Target, a bacterial DUF7700 domain-containing protein: MEKQTSSTTKSDPIIIEQAGMRMTVAHRQGVGGTDEGLTFDITTAGSENAGKRILRFDCFYKNPHYHVGPSGGLDAAHKMKEEGVKDSVRWTLTQLKTRFPSMVKEAGYEEIAERIDQQAIADQLTRLEPEILAKY

Starting binder, a nanobody numbered sequentially along its chain: QVQLVESGGGLVQAGGSLRLSCTASGRTFSKFVFAWFRQAPGKEREFLATVSRKLGIKYYMDSVKGRFTISRDKGKNTVYLQMDSLKPEDTAVYYCTALRFGEDAQRYWGQGTQVTVSS

Predicted structure:
Amino acid sequence: MEKQTSSTTKSDPIIIEQAGMRMTVAHRQGVGGTDEGLTFDITTAGSENAGKRILRFDCFYKNPHYHVGPSGGLDAAHKMKEEGVKDSVRWTLTQLKTRFPSMVKEAGYEEIAERIDQQAIADQLTRLEPEILAKY
Amino acid sequence: QVQLVESGGGLVQAGGSLRLSCTASGRTFSKFVFAWFRQAPGKEREFLATVSRKLGIKYYMDSVKGRFTISRDKGKNTVYLQMDSLKPEDTAVYYCTALRFGEDAQRYWGQGTQVTVSS
């Protein structure tokens, strides 16, 4: 008779910091708790202005969407399905690997955008991709 | 808390198929994202595939896409990995996992089942 045993490992959010930004990758529930999925939350990381939204990709199962720029004002989400996106997580990884500075500039953070090392971000995300996908 | 028991491993010839099963004990099967990992001798654990908790959305790593299929049967508290077109490099211990989200998110691991693919 086989003994049942299991082990447990922590599954902390993935955190990447560069150029005064913090990217946090975690599984989250959406507003109201009826949707959920993997999120990529890119925020400012400076001591005085830490935590302000730059970009957020909510790769939710039902309504995947993303936000460009600070929250609170015009918080209209860009709906990924309406833009033809079928694989929200891989699409998001592609955006971050290939045009991250331009999205940060579009979000209104031009000084931060100018400091981004796009190749370094792409390399980090490529190395982390299996761990990121395992959270989905 | 959840405990996971894998079964269905064994010895198979290259090109063959196996179906792994993972039975979850515990009350909250629907609260977990399930995934399969494997670990070959001397290598780090490798993520293979996942299936989401509510909508059954599936993801596969490129090394197994098209050959492996993850699925779940909520009525039997069981997750499956159908492995087709097996290659010697698929030889490994295969682990079922369950991920519970939250502030202290944790991944629960089964004991593993050995798959050996001979040439």

Every structure and binding outcome here is a computational prediction, not a measurement.

## Mutant 1

Problem: The binder's edits are lysine 54 to phenylalanine in CDR2, with phenylalanine 101 to leucine and glutamine 106 to leucine in CDR3. Lys54 grazes target Gly33 and Glu36, Phe101 rests on target His27, and Gln106 on target Thr8. What happens to predicted binding?

Solution: It likely goes down, so the starting design stays. The mutant has no reliable pose, and the loss cannot be traced to one edit.

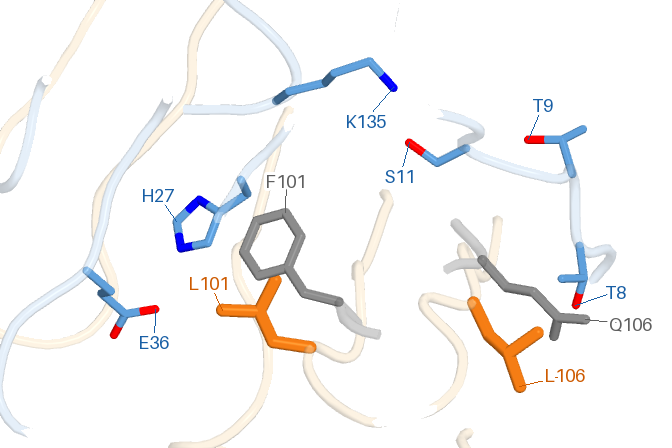
Leu101 and Leu106 overlaid near target His27 and Thr8, with old side chains gray, new ones orange and target residues blue. Only one of the repeated predictions is pictured each time, with dashes for its possible hydrogen bonds; some don't hold up in repeat predictions, and the text doesn't count them.

## Mutant 2

Problem: The edits are isoleucine 57 to valine and tyrosine 59 to tryptophan in CDR2, plus alanine 105 to tyrosine in CDR3. Ile57 brushes target Tyr61, Tyr59 packs against target Tyr136, and Ala105 pairs backbones with target Ser11. Is predicted affinity enhanced over the starting design?

Solution: No, diminished. The placement is uncertain, though either larger ring could crowd the interface.

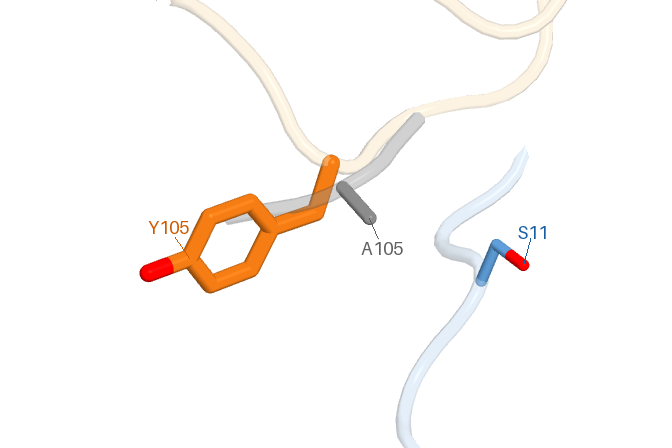
Alanine 105 to tyrosine, overlaid beside target Ser11.

## Mutant 3

Problem: The edits are serine 52 to histidine in CDR2 and arginine 107 to serine in CDR3. Ser52 lies against target Tyr61, while Arg107 hydrogen-bonds to the backbones of target Thr9 and Ala134. Does this cost any predicted binding?

Solution: Yes, binding is lost, and no clear pose emerges. Serine may be too short to reach target Ala134, or histidine too bulky for its place.

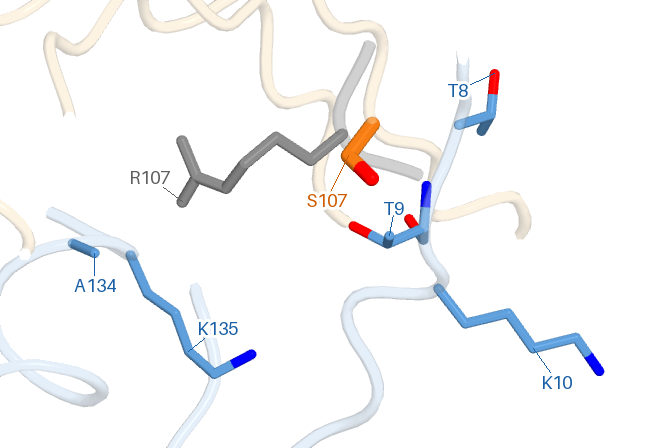
Arginine 107 to serine, overlaid near target Thr9 and Ala134.

## Mutant 4

Problem: The edits are isoleucine 57 to asparagine and, in CDR3, leucine 99 to valine. Ile57 only brushes target Tyr61, and Leu99 grazes target Ser11 and Lys135. What happens to predicted binding?

Solution: It likely goes down, leaving the starting design ahead. The pose is unresolved, and such faint original contacts do not explain the decline.

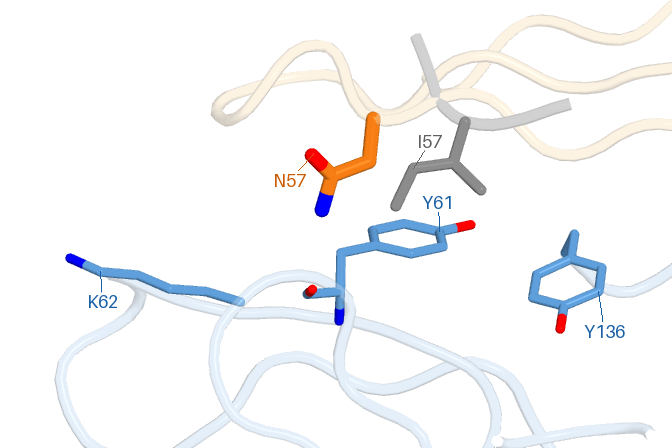
Isoleucine 57 to asparagine, with target Tyr61, Lys62 and Tyr136.

## Mutant 5

Problem: The edits are isoleucine 57 to glutamine and glutamine 106 to leucine. Ile57 sits lightly by target Tyr61, and Gln106 rests on target Thr8. Is predicted affinity enhanced over the starting design?

Solution: Yes, enhanced, and both edits carry forward. Gln57 packs against and hydrogen-bonds to target Tyr136, while Leu106 lies against target Lys10. Glutamine plausibly supplies a polar tip with enough reach, and leucine may suit the hydrocarbon stem of lysine. Their shares cannot be separated.

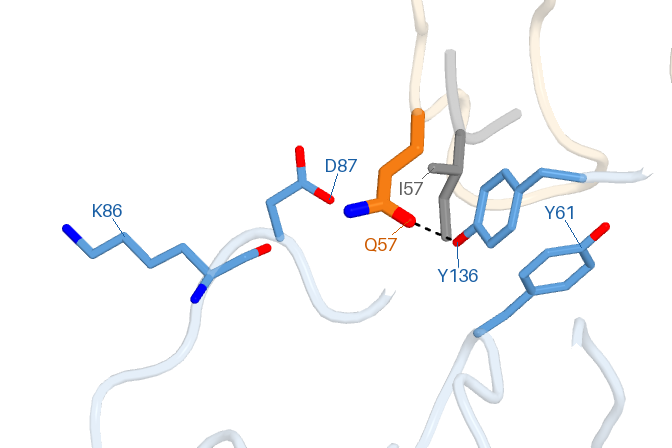
Isoleucine 57 to glutamine, with target Tyr61, Asp87 and Tyr136.

## Mutant 6

Problem: The edits are glutamine 57 to isoleucine and leucine 106 to lysine. Gln57 hydrogen-bonds to target Tyr136, and Leu106 packs against target Lys10. Does this cost any predicted binding?

Solution: Yes, a great deal, and no dependable pose remains. Isoleucine cannot make the side-chain hydrogen bond, and Lys106 may be repelled by target Lys10.

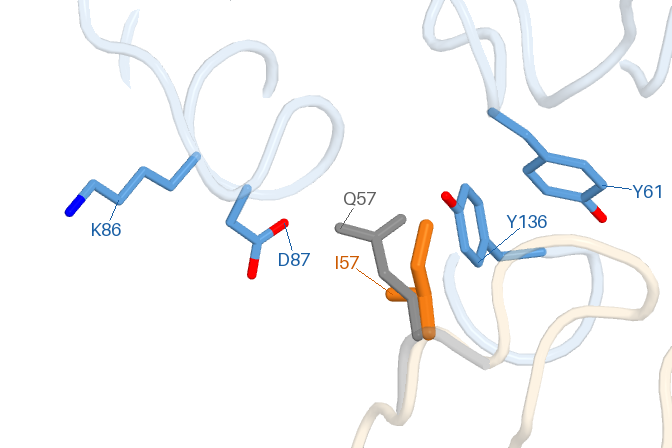
Glutamine 57 to isoleucine, overlaid near target Tyr61 and Tyr136.

## Mutant 7

Problem: The edits are serine 52 to glycine and phenylalanine 101 to methionine. Ser52 now touches target Tyr61 and Tyr136, and Phe101 rests on target His27. What happens to predicted binding?

Solution: It likely goes down, so mutant 5 stays. Met101 still meets target His27, but Gly52 only skims target Glu36 and Tyr61. Binder Leu55 loses target Tyr61 and binder Leu99 loses target Lys135. A few contacts appear elsewhere, but apparently do not offset the looser packing.

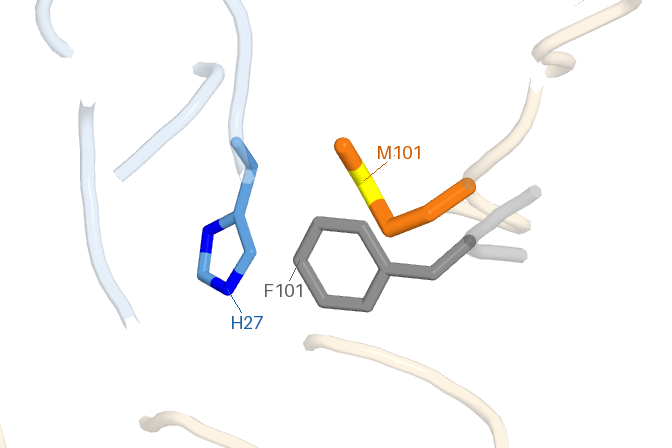
Phenylalanine 101 to methionine beside target His27, with the old binder overlaid.

## Mutant 8

Problem: The edits are phenylalanine 101 to leucine and arginine 107 to glutamate. Phe101 covers target His27, and Arg107 bonds to the backbones of target Thr9 and Ala134. Is predicted affinity enhanced over the best design so far?

Solution: No, greatly diminished, with no settled pose. Glutamate cannot donate a side-chain hydrogen bond to a backbone carbonyl as arginine can, though losing the Phe101 ring may also matter.

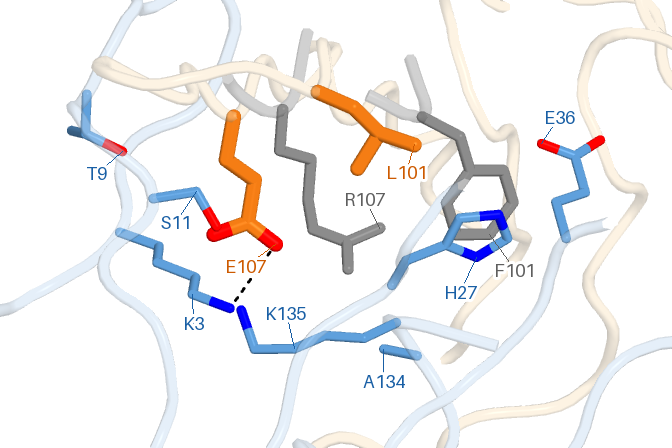
Glu107 and Leu101, with target Thr9, His27 and Ala134.

## Mutant 9

Problem: The edits are glutamine 57 to asparagine, tyrosine 59 to serine and, in CDR3, glycine 102 to methionine. Gln57 bonds to target Tyr136. Tyr59 now hydrogen-bonds to target Asp87 and packs among target Val89, Arg90, Leu133 and Tyr136. Gly102 has no stable partner. Does this cost any predicted binding?

Solution: Yes, much is lost, and the placement is uncertain. Serine probably leaves the tyrosine's niche empty, and asparagine may fall short of target Tyr136.

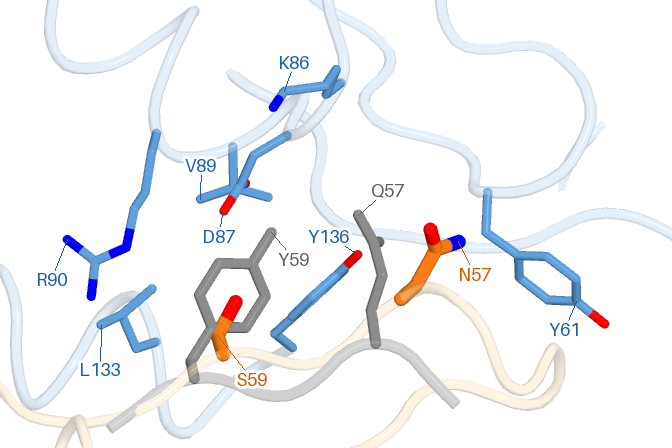
Ser59 and Asn57, with target Asp87, Val89, Leu133 and Tyr136.

## Mutant 10

Problem: The edits, both in CDR3, are phenylalanine 101 to tyrosine and tyrosine 108 to leucine. Phe101 contacts target His27, and Tyr108 contacts target Thr8. What happens to predicted binding?

Solution: It likely goes down sharply. With no trustworthy pose, the cause could be the added hydroxyl, the lost ring or both.

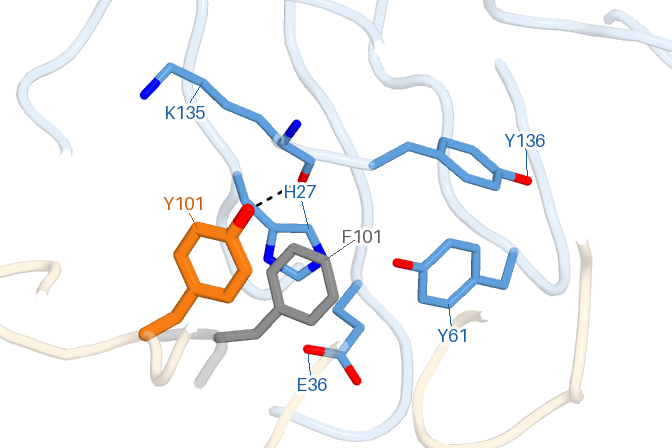
Phenylalanine 101 to tyrosine, with target His27, Glu36 and Lys135.

## Mutant 11

Problem: The edits, all in CDR2, are serine 52 to histidine, leucine 55 to isoleucine and glutamine 57 to glutamate. Ser52 and Leu55 touch target Tyr61, while Ser52 and Gln57 meet target Tyr136. Is predicted affinity enhanced over the best design so far?

Solution: No, greatly diminished, and the pose is unresolved. Histidine may crowd the two target tyrosines, and glutamate may bring an unwelcome charge near target Asp87.

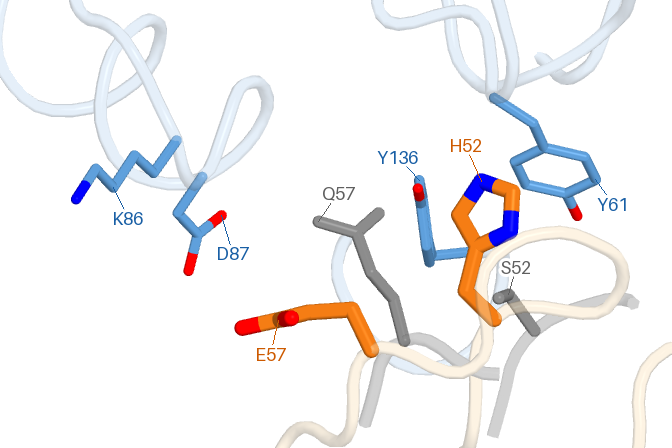
Glu57 and His52, overlaid near target Tyr61, Asp87 and Tyr136.

## Mutant 12

Problem: The only edit is arginine 53 to proline in CDR2. Arg53 packs against target Glu36 and forms a salt bridge with it. Does this cost any predicted binding?

Solution: No cost; binding holds, though mutant 5 remains the best design so far. Pro53 rests on target His27. Binder Ser52 leaves target Tyr61, but it and the backbone of binder Lys54 now hydrogen-bond to target Glu36, which may make up for the salt bridge.

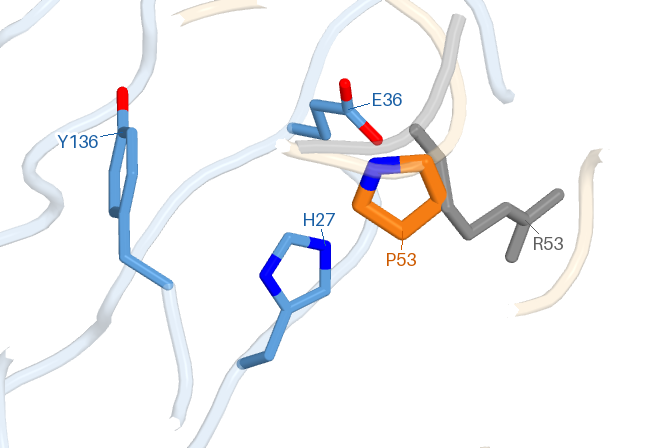
Arginine 53 to proline near target His27 and Glu36, with the old binder overlaid.

## Mutant 13

Problem: The edits are phenylalanine 101 to tyrosine and arginine 107 to tryptophan. Phe101 lies on target His27, and Arg107 links target Thr9 and Ala134. What happens to predicted binding?

Solution: It likely goes down steeply, with no clear pose. Rigid tryptophan may fit poorly where slender arginine reaches through. However, Tyr101 also appears in mutant 10 and could be responsible.

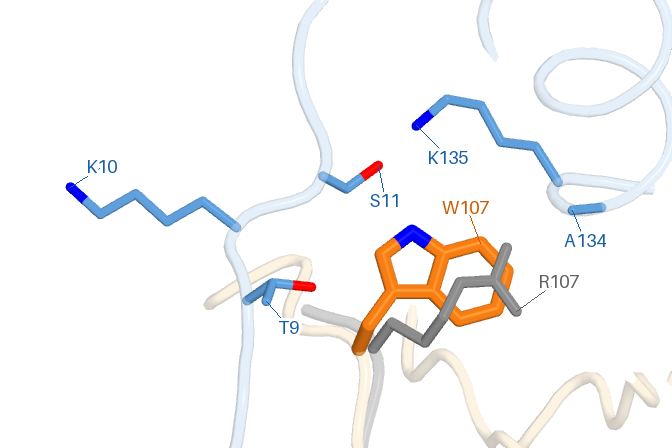
Arginine 107 to tryptophan, with target Thr9, Ala134 and Lys135.

## Mutant 14

Problem: The edits are tyrosine 59 to proline and alanine 105 to serine. Tyr59 nestles among target Asp87, Val89, Arg90, Leu133 and Tyr136, and Ala105 pairs backbones with target Ser11. Is predicted affinity enhanced over the best design so far?

Solution: No, greatly diminished, and the placement is unreliable. Proline is the likelier cause, since it removes the aromatic ring and can distort a strand, but it is not tested alone.

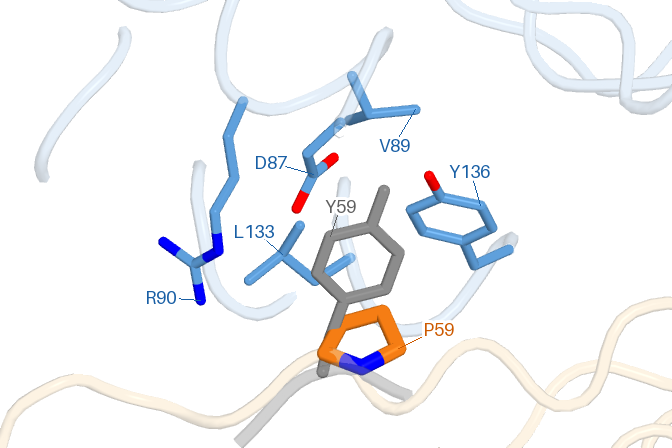
Tyrosine 59 to proline, with target Asp87, Val89, Arg90, Leu133 and Tyr136.

## Mutant 15

Problem: The only edit is valine 33 to serine in CDR1. Val33 packs against Tyr136, the last residue of the target chain. Does this cost any predicted binding?

Solution: No, it gains a great deal, and Ser33 carries forward. Serine only brushes target Tyr136, and binder Arg53 loses its packing on target Glu36 while keeping the salt bridge. The contacts do not explain the gain, though a polar residue may suit the chain end better than valine.

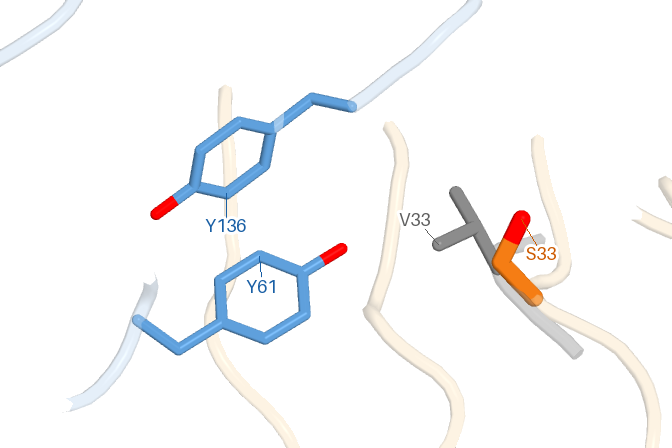
Valine 33 to serine, with target Tyr61 and Tyr136.

## Mutant 16

Problem: The edit is again arginine 53 to proline, now with Ser33 present. Arg53 forms a salt bridge with target Glu36. What happens to predicted binding?

Solution: It likely goes down, so mutant 15 stays. Pro53 packs against target Glu36 rather than His27. As before, binder Ser52 and Lys54 bond to target Glu36, and Ser52 leaves target Tyr61. Lys54 also bonds to the backbone of target Gly33. The compensation seems to depend on context, for reasons the contacts leave unclear.

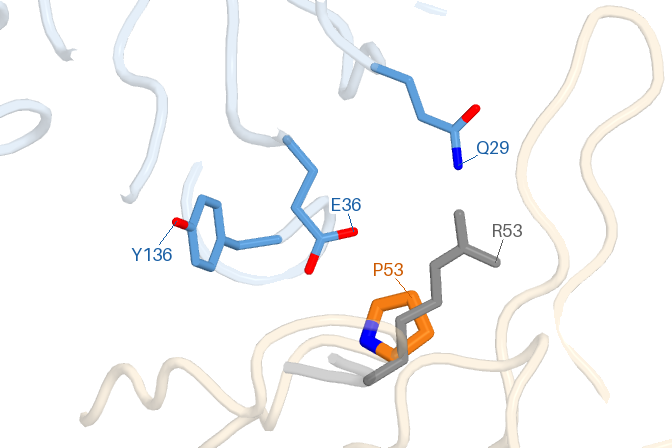
Arginine 53 to proline, with target Gln29, Glu36 and Tyr136.

## Mutant 17

Problem: The edits are serine 52 to proline, arginine 100 to aspartate in CDR3, and alanine 105 to glutamine. Ser52 touches target Tyr61, Arg100 has no lasting contact, and Ala105 packs and pairs backbones with target Ser11. Is predicted affinity enhanced over the best design so far?

Solution: Yes, enhanced, and all three edits carry forward. Pro52 packs against target Tyr61 and Tyr136, Gln105 keeps the backbone bond, and Asp100 has no steady partner. Binder Ser33 gains a hydrogen bond to the backbone of target Tyr136. Some other CDR2 packing is lost, and binder Lys65 nears the like-charged target Arg90. Proline's ring plausibly suits the two tyrosines, but no edit is isolated.

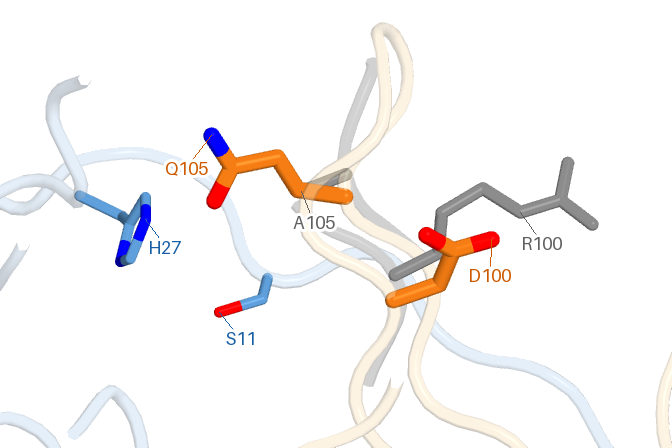
Gln105 and Asp100, with target Ser11 and His27.

## Mutant 18

Problem: The edits are serine 33 to arginine, threonine 50 to valine in CDR2, and phenylalanine 101 to glycine. Ser33 bonds to the backbone of target Tyr136, Thr50 grazes target Leu133 and Tyr136, and Phe101 packs against target His27 and Lys135. Does this cost any predicted binding?

Solution: No cost; binding holds, but the edits are not kept. Arg33 packs against target His27 and Tyr136 and bonds to the backbones of target Lys135 and Tyr136. Val50 meets target Tyr136, Gly101 has no stable contact, and binder Lys54 loses target Glu36 and Tyr61. Arginine seems to take over from the missing ring.

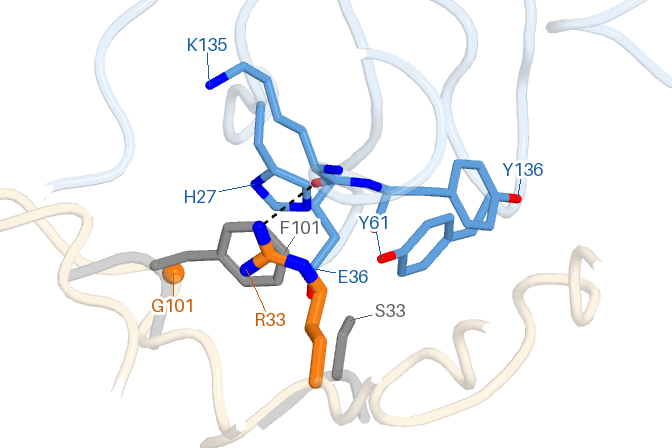
Arg33 and Gly101, with target His27, Lys135 and Tyr136.

## What the predictions favor

The best design overall is mutant 17, which carries Ser33, Pro52, Gln57, Asp100, Gln105 and Leu106. It has a confidently modelled interface and is predicted to bind far better than the start.

Final sequence: QVQLVESGGGLVQAGGSLRLSCTASGRTFSKFSFAWFRQAPGKEREFLATVPRKLGQKYYMDSVKGRFTISRDKGKNTVYLQMDSLKPEDTAVYYCTALDFGEDQLRYWGQGTQVTVSS

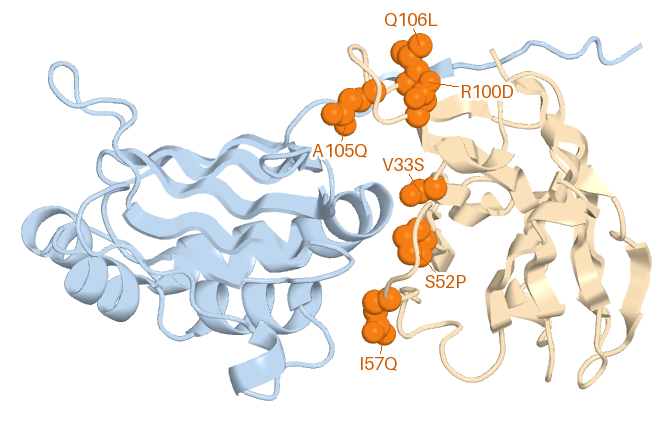
The final complex, with the target pale blue, the binder pale orange and side chains that differ from the start as orange spheres.

Around target Tyr136, the predictions favor a polar residue at binder position 33, where serine gives the only gain isolated to one edit. They also favor a compact proline at 52, glutamine at 57, and tyrosine at 59 to fill the niche by target Asp87, Val89 and Leu133. Binder Phe47 adds framework packing on target Pro130, Leu133 and Ala134, while binder Arg53 and Lys54 supply positive charge for target Glu36.

Along the target's N-terminal stretch, they favor backbone pairing of binder Gln105, Arg107 and Trp109 with target Ser11, Thr9 and Ser7. Position 106 suits a nonpolar side chain beside target Lys10, and 107 a long hydrogen-bond donor that reaches target Ala134. Target His27 is best left covered, by binder Phe101 or possibly Arg33.

The predictions argue against replacing binder Tyr59 or Arg107, and against histidine or glycine at 52, lysine at 106, and leucine, methionine or tyrosine at 101. These warnings come from combined edits, so each is tentative. Proline at 53, tested alone, is at best neutral.